Improving a three-helix minibinder against a gene transfer agent protein

The target is a gene transfer agent protein from Rhodobacterales, possibly a single domain of it. Gene transfer agents are phage-like particles that carry DNA between bacterial cells. Everything here, structures and outcomes alike, is computed; no binding has been measured.

The target sequence is: MSASEEVQNLIQTTLRADAEVGSIVGDRIYDQAPPGTSRIYPDITFGPSDYAPENLQCLTSREETFQLDCWTRDHGRLASCRVLVDAVKDALHNADLSLSTNALVLIQVEQVRVFRDPDGLTGHGVIQVTASVEEAA
The starting binder, a 70-residue minibinder, is: SKDEEEIEQMNEEQLEALIALRERMIAQLREIEAEKGPTAKTAGWIEFLERRLASARAMLARKIAERLNQ

Predicted structure:
């Protein structure tokens, strides 16, 4: 299993197990959200993969970057989206987590942004997460 | 080790990037320790990364010396 897959699975599991995140989204943390008629808000999705230059250049020390997207519908209000984003940050930033195959040195939330989508009804939180991974000897 | 094998094949630019990454990891771990106190995990990671940082720095110095002697 690649380090990227391992870290993504760890993030998903951690968020599903977190009391506050779980109270908001339940298990609705997806790599690909269900189609619109089956989609229930709020939820969290993984955004496109991103590659920091260090990830592409180093084999034994790596920095893996992930985008998480928090999605809310509260009549166009953004407060519920900010609450969800804050809960995700609290669950992940400098969390004491472990990987099974690779060694997780650090996990950090680098940036958080909250928007209203063009439909005027959907709140969108963007969270950039960086995992620093070392390959053990 | 695998780290030693891989840094030997890196050029100076790659080694500089690796050194910067390892320095950043150590700095962040020390910030956590300053805020919440050291733990076996953070202390262990700092010790481990300091050894790998020293190896990368020694390799960079060797490659610079080899380039300047040509």
């Amino acid at each position: 299993m690649s380090a990227s897959e391992e870290v993504q699975n760890l993030i998903q599991t951690t968020l599903r197990a977190d009391a506050e995140v779980g109270s908001i989204v339940g298990d609705r943390i997806y790599d690909q959200a269900p189609p619109g008629t089956s989609r229930i808000y709020p939820d969290i999705t993984f955004g496109p993969s991103d590659y920091a230059p260090e990830n592409l250049q180093c084999l034994t020390s790596r920095e893996e970057t992930f985008q998480l997207d928090c999605w809310t519908r509260d009549h166009g209000r953004l407060a519920s989206c900010r609450v969800l984003v804050d809960a995700v940050k609290d669950a992940l930033h400098n969390a004491d987590l472990s990987l099974s195959t690779n060694a997780l040195v650090l996990i950090q939330v680098e940036q958080v942004r909250v928007f209203r989508d063009p439909d005027g009804l959907t709140g969108h939180g963007v969270i950039q997460v960086t995992a620093s991974v070392e390959e053990a000897a | 080790s695998k780290d030693e094998e891989e840094i030997e094949q890196m050029n100076e630019e790659q080694l500089e990037a690796l050194i910067a990454l390892r320095e950043r990891m150590i700095a962040q771990l020390r910030e956590i320790e300053a805020e919440k106190g050291p733990t076996a995990k953070t202390a262990g990671w700092i010790e481990f990364l300091e050894r790998r940082l020293a190896s990368a720095r020694a390799m960079l110095a060797r490659k610079i010396a080899e380039r300047l002697n040509q």

The site on the target combines strands (Ser61 to Glu63, Val105, Leu106, Gln108, Ser132, Glu134) with nearby loops (Cys58 to Thr60, His93, Asn94, Asp96, Ala103, Leu104, Glu135 to Ala137). It offers a greasy patch around Val105 and Leu106, flanked by acidic residues: Glu63, Glu134, Glu135 and Asp96. In the starting model, the binder's helix 2 lies over the strands, with Leu29 on the greasy patch and Arg22 paired with Glu134. Helix 1 reaches Thr60 and Glu135, while helix 3 brings Trp45, Arg52 and Lys41 to the other acidic positions. Each variant below is compared with the parent, meaning the best design so far.

The first variant carries Arg52→Trp, on the binder's helix 3. Given this change, the model would expect binding that is greatly diminished, so the parent stays. In the parent, Arg52 forms a salt bridge with the target's Glu134 and hydrogen-bonds to the backbone of Glu135. The variant's placement is not predicted with confidence, so its new contacts cannot be read. A likely reason is that tryptophan, large and uncharged, cannot replace the salt bridge.

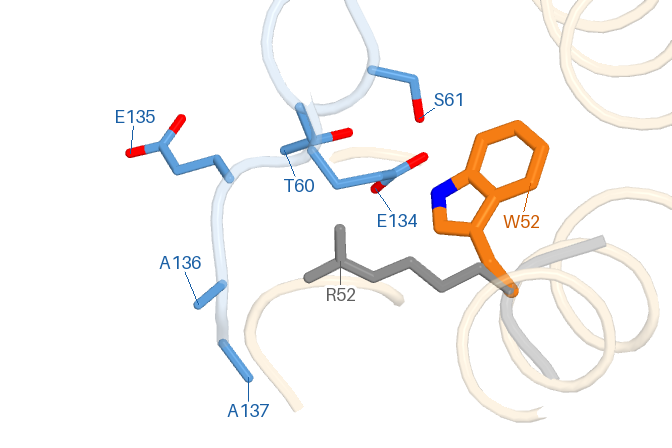
Arg52→Trp on the earlier design's pose, old side chain gray, new one orange, and target residues Thr60, Ser61, Glu134, Glu135, Ala136 and Ala137 blue. Throughout, dashed lines are the polar contacts of just the one model drawn; the text follows the consensus of the predictions, so the two can differ.

Next comes Leu21→Lys, on helix 2. The modeled complex suggests that this change, versus the parent, tightens binding to the target, and the variant becomes the new parent. Leu21 packs against Ser61, Arg62 and Glu63; Lys21 instead hydrogen-bonds to Ser61, both side chain and backbone. Some contacts are traded away: Arg22 loses its hydrogen bonds to Thr60 and Ser61, and Arg24 its salt bridge with Glu63. Lysine probably suits this polar, partly acidic edge better than leucine does.

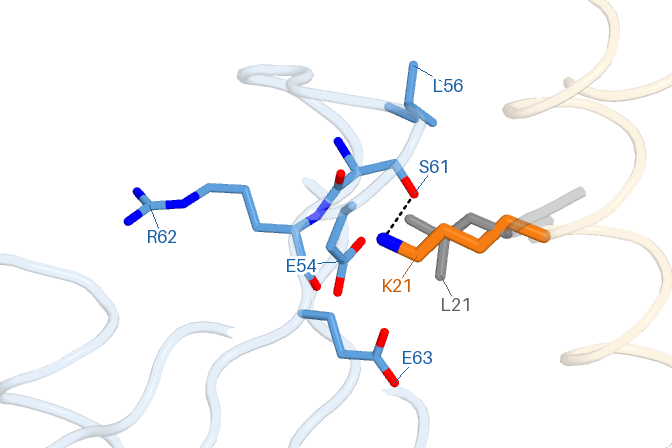
Leu21→Lys beside target residues Glu54, Leu56, Ser61, Arg62 and Glu63.

Three changes on helix 2 are made together: Ala17→Trp/Lys21→His/Leu29→Met. With them in place, the binder appears to underperform the parent by a wide margin, and is not carried forward. Trp17 still packs on Leu56 and adds Gln57, and Met29 keeps Leu29's contacts with Val105 and Leu106. His21, however, packs on Glu63 without the hydrogen bonds to Ser61. That loss may contribute, but the three changes cannot be separated.

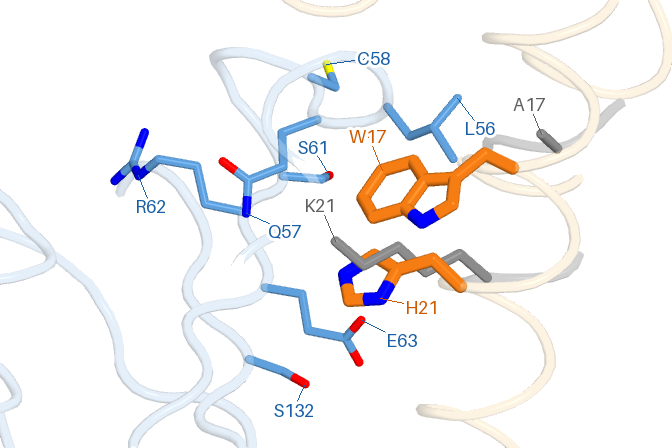
Lys21→His and Ala17→Trp beside target residues Leu56, Gln57, Cys58, Ser61, Arg62, Glu63 and Ser132.

The next variant returns to helix 2 with Lys21→Glu alone. Given this change, the model would expect binding that is much weaker, and the parent is kept. Lys21 holds Ser61 through its hydrogen bonds, whereas the model finds no dependable placement for the glutamate variant. The change reverses the charge close to the target's Glu63, so repulsion between like charges is a plausible cause.

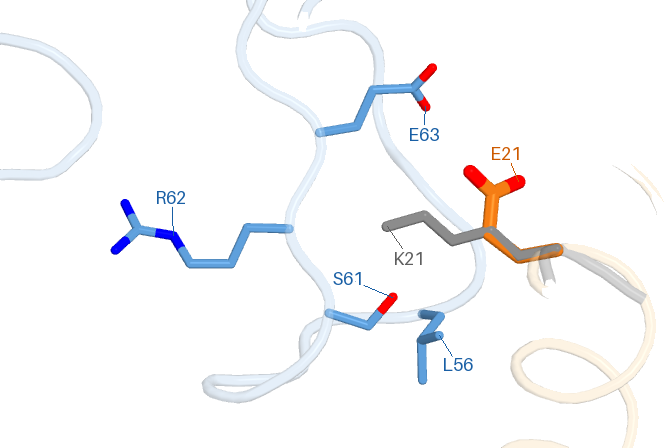
Lys21→Glu on the earlier design's pose, beside target residues Leu56, Ser61, Arg62 and Glu63.

At the same helix 2 position, Lys21→Pro is tried. The modeled complex suggests that this change, versus the parent, greatly loosens binding to the target, and the parent again stands. The hydrogen bonds to Ser61 depend on the lysine side chain, which proline lacks, and the variant's pose is uncertain. Proline also tends to disrupt helices, which probably matters in the middle of one.

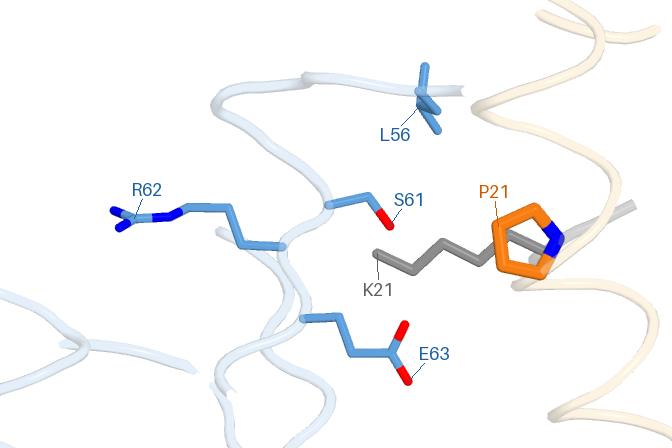
Lys21→Pro on the earlier design's pose, beside target residues Leu56, Ser61, Arg62 and Glu63.

Attention moves to helix 3 with Phe48→Leu. With this change in place, the binder appears to outbind the parent, and the variant takes over as parent. Phe48 packs on the target's Glu134, while Leu48 shows no lasting contact of its own. The contacts therefore do not explain the predicted gain. It may be that the smaller side chain simply fits better here, but the model does not show how.

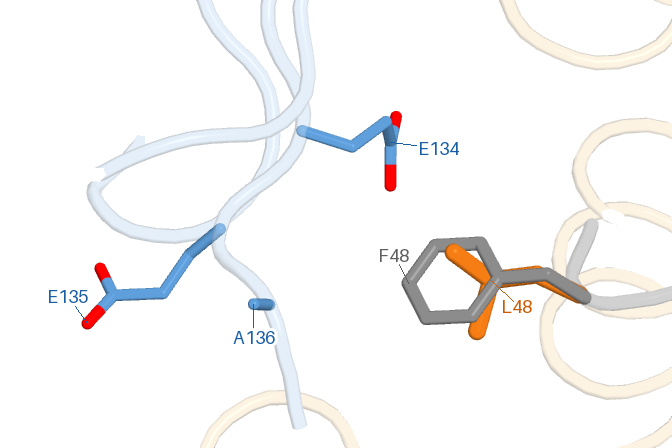
Phe48→Leu beside target residues Glu134, Glu135 and Ala136.

Back on helix 2, the change is Leu29→Glu. Given this change, the model would expect binding that is severely diminished, and the parent remains. Leu29 packs on Val105 and Leu106, the greasy patch of the target. Glutamate would put a negative charge against those two nonpolar side chains, a poor match that probably accounts for the loss, although the variant's own pose is unreliable.

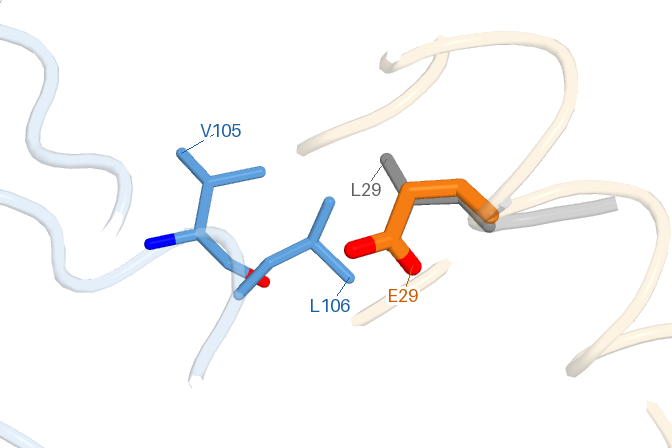
Leu29→Glu on the earlier design's pose, beside target residues Val105 and Leu106.

The following variant combines one change on helix 1 with two on helix 2: Glu6→Arg/Arg22→Lys/Met25→Val. The modeled complex suggests that the trio, versus the parent, loosens binding to the target by a large margin, so it is set aside. In the parent, Glu6 hydrogen-bonds around Leu59 and Thr60, Arg22 pairs with Glu134, and Met25 packs on Val105, Leu106, Ser132 and Glu134. Three contacting positions change at once and the new pose is not trustworthy, so no single change can be held responsible.

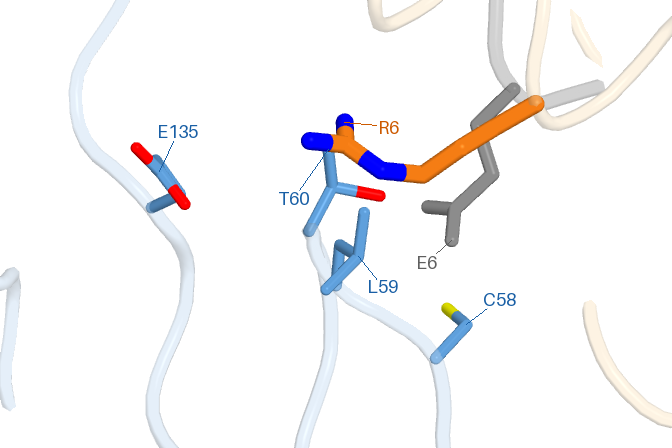
Glu6→Arg on the earlier design's pose, beside target residues Cys58, Leu59, Thr60 and Glu135.

Two more helix 2 changes arrive as a pair, Leu18→Phe/Gln28→Leu. With both in place, the binder appears to fall far short of the parent, which is retained. Leu18 packs on the target's Leu56; Gln28 packs on Leu106 and Gln108 and hydrogen-bonds to Gln108. Phenylalanine's extra bulk at position 18 might be hard to fit, but the variant's pose is unclear and the pair does not show which change matters.

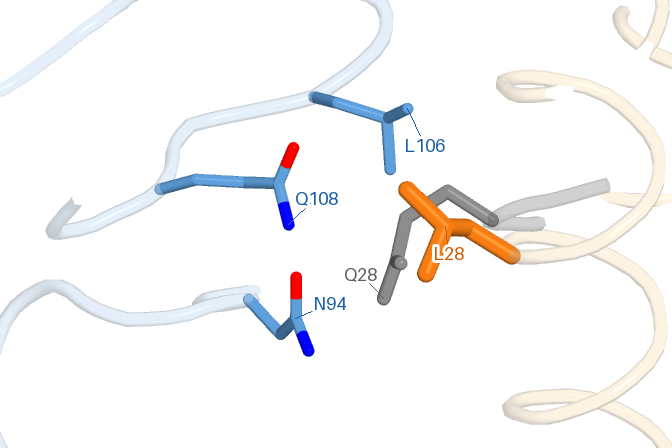
Gln28→Leu beside target residues Asn94, Leu106 and Gln108.

Another helix 2 pair follows, Lys21→Asn/Gln28→Phe. Given these changes, the model would expect binding that is far poorer, and the parent is unchanged. Lys21 hydrogen-bonds to Ser61 and to the backbone of Arg62, and Gln28 makes the contacts just described. Asparagine is shorter than lysine and carries no charge, which may cost it those bonds. With no confident placement and two changes together, that remains a guess.

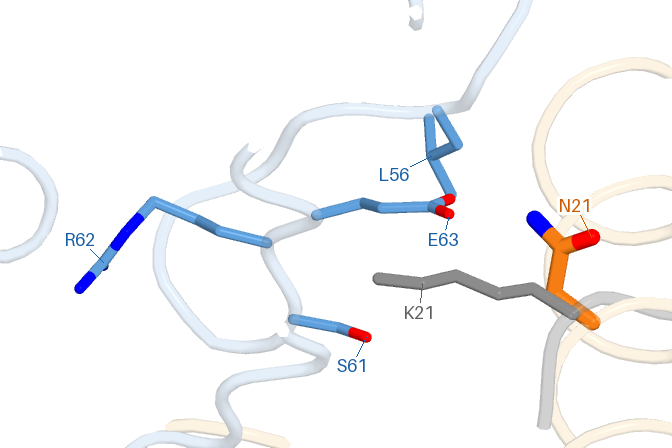
Lys21→Asn on the earlier design's pose, beside target residues Leu56, Ser61, Arg62 and Glu63.

Ile64→Arg lies toward the end of helix 3. The modeled complex suggests that this change, versus the parent, leaves binding to the target about the same, and the parent is not replaced. Neither isoleucine nor arginine makes a lasting contact with the target from this position. Distance from the interface is the simplest explanation.

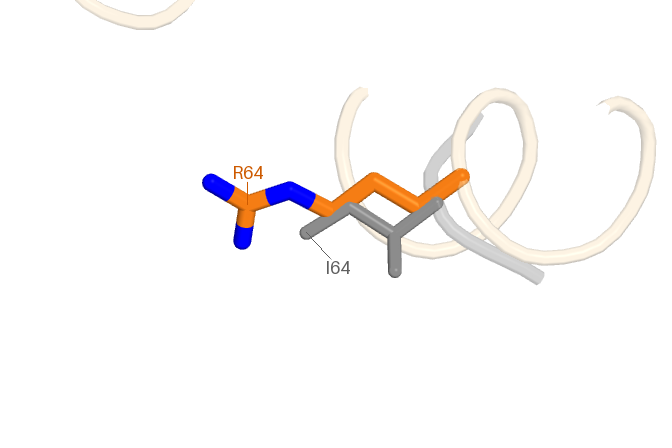
Ile64→Arg, with no target residue close enough to be drawn.

The same change now comes with one on helix 1: Asp3→Val/Ile64→Arg. With the pair in place, the binder appears to outbind the parent, and it becomes the new parent. Asp3 hydrogen-bonds to and packs on Thr60; Val3 packs on both Thr60 and Glu135. Elsewhere, Arg22 gains a hydrogen bond to Thr60, Leu48 packs on Ala137, and Arg52 hydrogen-bonds to the backbone of Ala136. Since Ile64→Arg alone is predicted to be neutral, the gain probably rests on Asp3→Val, which removes a negative charge near Glu135.

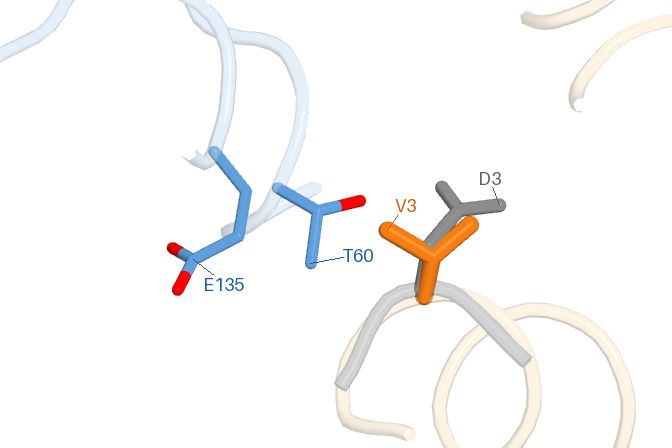
Asp3→Val beside target residues Thr60 and Glu135.

Arg22→Gln tests a single position on helix 2. Given this change, the model would expect binding that is plainly diminished, though not drastically, and the parent stays. Arg22 forms a salt bridge with Glu134 and a hydrogen bond to Thr60; Gln22 settles on neither. Small contacts appear elsewhere, such as Lys2 on Thr60, but Leu29 loses its packing on Val105. Glutamine has no charge with which to answer Glu134, which likely explains much of the drop.

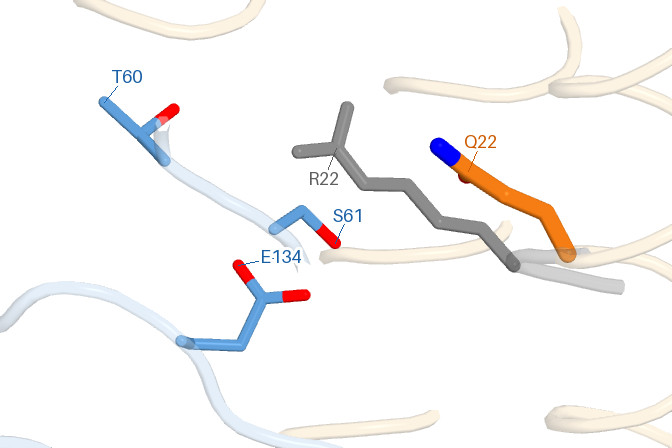
Arg22→Gln beside target residues Thr60, Ser61 and Glu134.

Lys2→Glu/Lys21→Leu/Ile32→Arg spans helix 1 and helix 2. The modeled complex suggests that these changes, versus the parent, loosen binding to the target considerably, and they are dropped. Lys2 pairs with Glu135, but Glu2 finds no stable partner. Leu21 makes only fleeting contact where Lys21 hydrogen-bonds to Ser61, and Arg32 touches Asn94 and Leu106 lightly where Ile32 packs on Asn94. New hydrogen bonds from Glu13 and Gln14 to Asn55 do not compensate. Placing a negative charge near Glu135 is probably unhelpful, but the shares of the three changes are unknown.

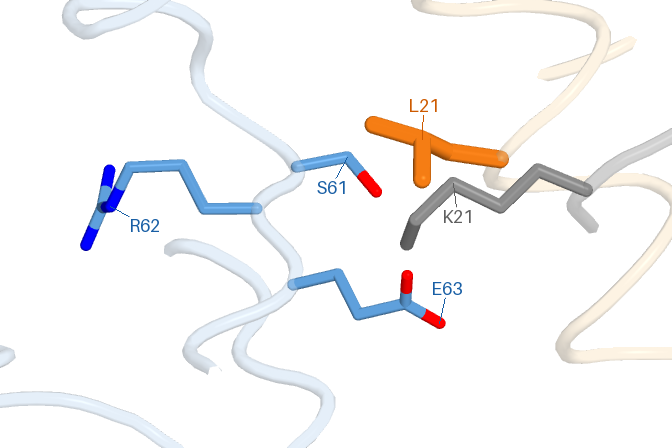
Lys21→Leu beside target residues Ser61, Arg62 and Glu63.

Three helix 3 changes come next: Lys41→Asn/Ala43→Thr/Glu50→Thr. With them in place, the binder appears to outbind the parent, and the variant becomes the parent. Lys41's salt bridge with Asp96 gives way to a hydrogen bond from Asn41 to the same residue. Thr39 now also hydrogen-bonds to Asp96, and Trp45 to the backbone of Leu104. Positions 43 and 50 have no steady contact before or after. The added hydrogen bonds may help, but the gain belongs to the set, not to any one member.

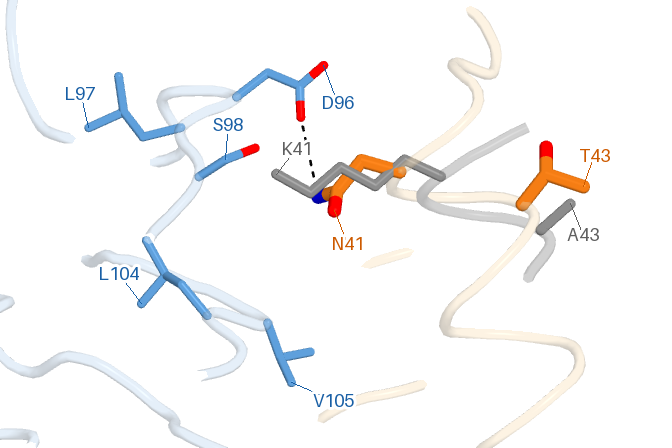
Lys41→Asn and Ala43→Thr beside target residues Asp96, Leu97, Ser98, Leu104 and Val105.

Gln28→Ile is a lone change on helix 2. Given this change, the model would expect binding that is essentially unaltered, and the parent is kept. Both side chains pack on Leu106 and Gln108. That shared packing is the likely reason the swap makes so little difference.

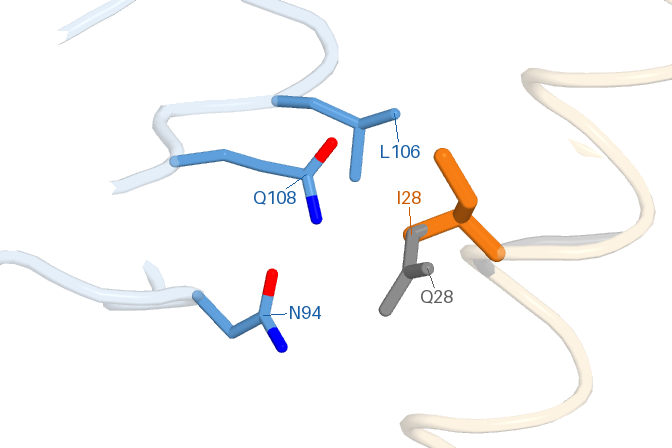
Gln28→Ile beside target residues Asn94, Leu106 and Gln108.

Helix 1 then receives Val3→Glu/Glu6→Ala. The modeled complex suggests that the pair, versus the parent, greatly loosens binding to the target, so the parent holds. Glu3 hydrogen-bonds to Thr60 but gives up Val3's packing on Glu135. Ala6 only grazes Thr60, whereas Glu6 packs on Cys58, Leu59 and Thr60 and hydrogen-bonds to the latter two. Alanine's side chain is too small and nonpolar to replace those bonds, a likely part of the loss, though position 3 changes as well.

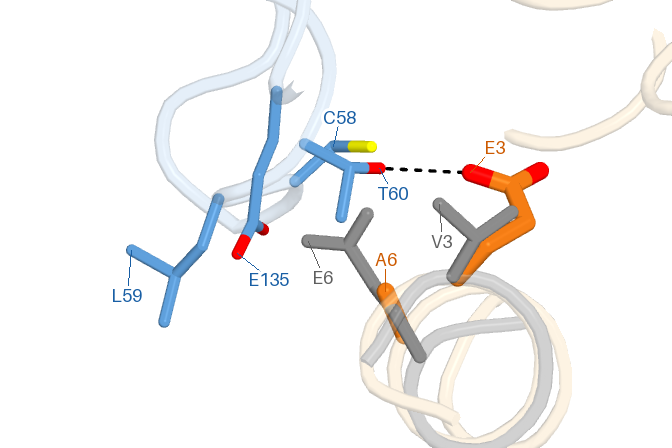
Glu6→Ala and Val3→Glu beside target residues Cys58, Leu59, Thr60 and Glu135.

Met10→Gln/Gln28→Glu/Lys36→Glu changes a loop residue and two on helix 2. With these in place, the binder appears to underperform the parent badly, and the parent stays. Met10 packs on Cys58, Gln28 on Leu106 and Gln108, and Lys36 makes slight contact with His93 and Asn94. The variant's pose is not confident. Two of the changes add negative charge to a binder facing an acidic site, which may be harmful, but the set cannot be untangled.

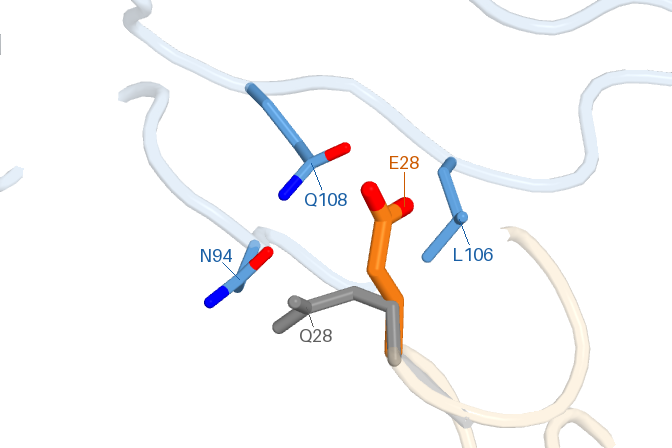
Gln28→Glu on the earlier design's pose, beside target residues Asn94, Leu106 and Gln108.

Last comes Leu49→Pro, on helix 3. Given this change, the model would expect binding that is far weaker, and the parent is retained. Leu49 packs on Glu134, but Pro49 makes no steady contact. Lys2 also loses its salt bridge with Glu135 and Glu6 its hydrogen bond to Thr60, while new hydrogen bonds form to His93 and Asp96. Proline probably disturbs the helix, which would fit changes so far from position 49.

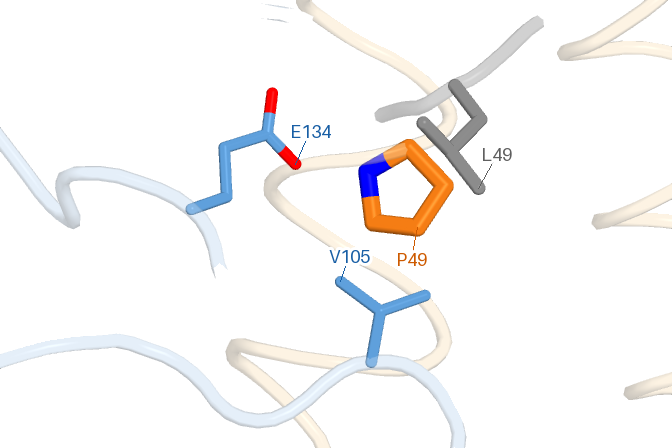
Leu49→Pro beside target residues Val105 and Glu134.

The best design is therefore the parent that gained Lys41→Asn/Ala43→Thr/Glu50→Thr, on top of Leu21→Lys, Phe48→Leu and Asp3→Val/Ile64→Arg. It is predicted to bind far better than the starting design, with a confidently modeled interface.

The final binder sequence is: SKVEEEIEQMNEEQLEALIAKRERMIAQLREIEAEKGPTANTTGWIELLTRRLASARAMLARKRAERLNQ

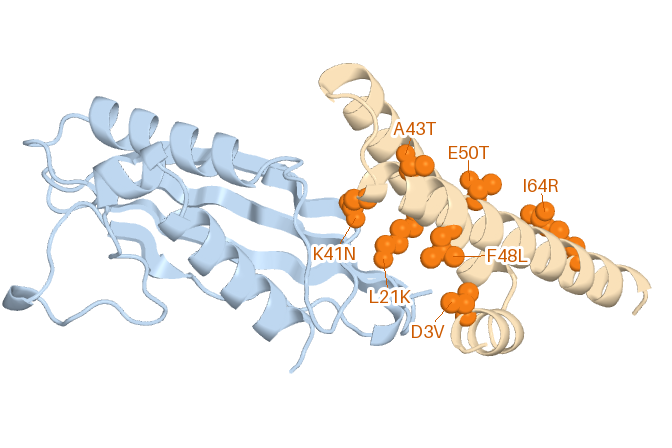
The whole final complex, target pale blue and binder pale orange, with side chains that differ from the start shown as orange spheres.

What do the predictions favor against this target? At its acidic edge, they favor positive side chains: Arg22 and Arg52 facing Glu134, Lys2 facing Glu135, and Lys21 beside Ser61 and Glu63. Position 21 is the most thoroughly tested, and lysine is predicted to beat leucine, glutamate and proline there in single changes; histidine and asparagine fail only in company. Positive charge is not a universal rule, however, since Asn41 replaces a lysine facing Asp96 within a set predicted to improve binding.

The greasy patch at Val105 and Leu106 wants a nonpolar side chain at position 29, where glutamate is strongly disfavored. Position 28 is more forgiving, accepting glutamine or isoleucine about equally. On helix 1, valine at position 3 appears preferable to aspartate, while Glu6 is worth keeping for its hydrogen bonds around Leu59 and Thr60, though it was changed only alongside other positions. On helix 3, leucine is favored over phenylalanine at position 48, for reasons the contacts leave open.

The predictions advise against proline within helices 2 and 3, tryptophan in place of Arg52, and new negative charges near Glu63 or Glu135, the last of these with some doubt because the Glu135 evidence comes from combined changes. They also suggest altering contacting residues one at a time, since a combined failure seldom shows which change caused it.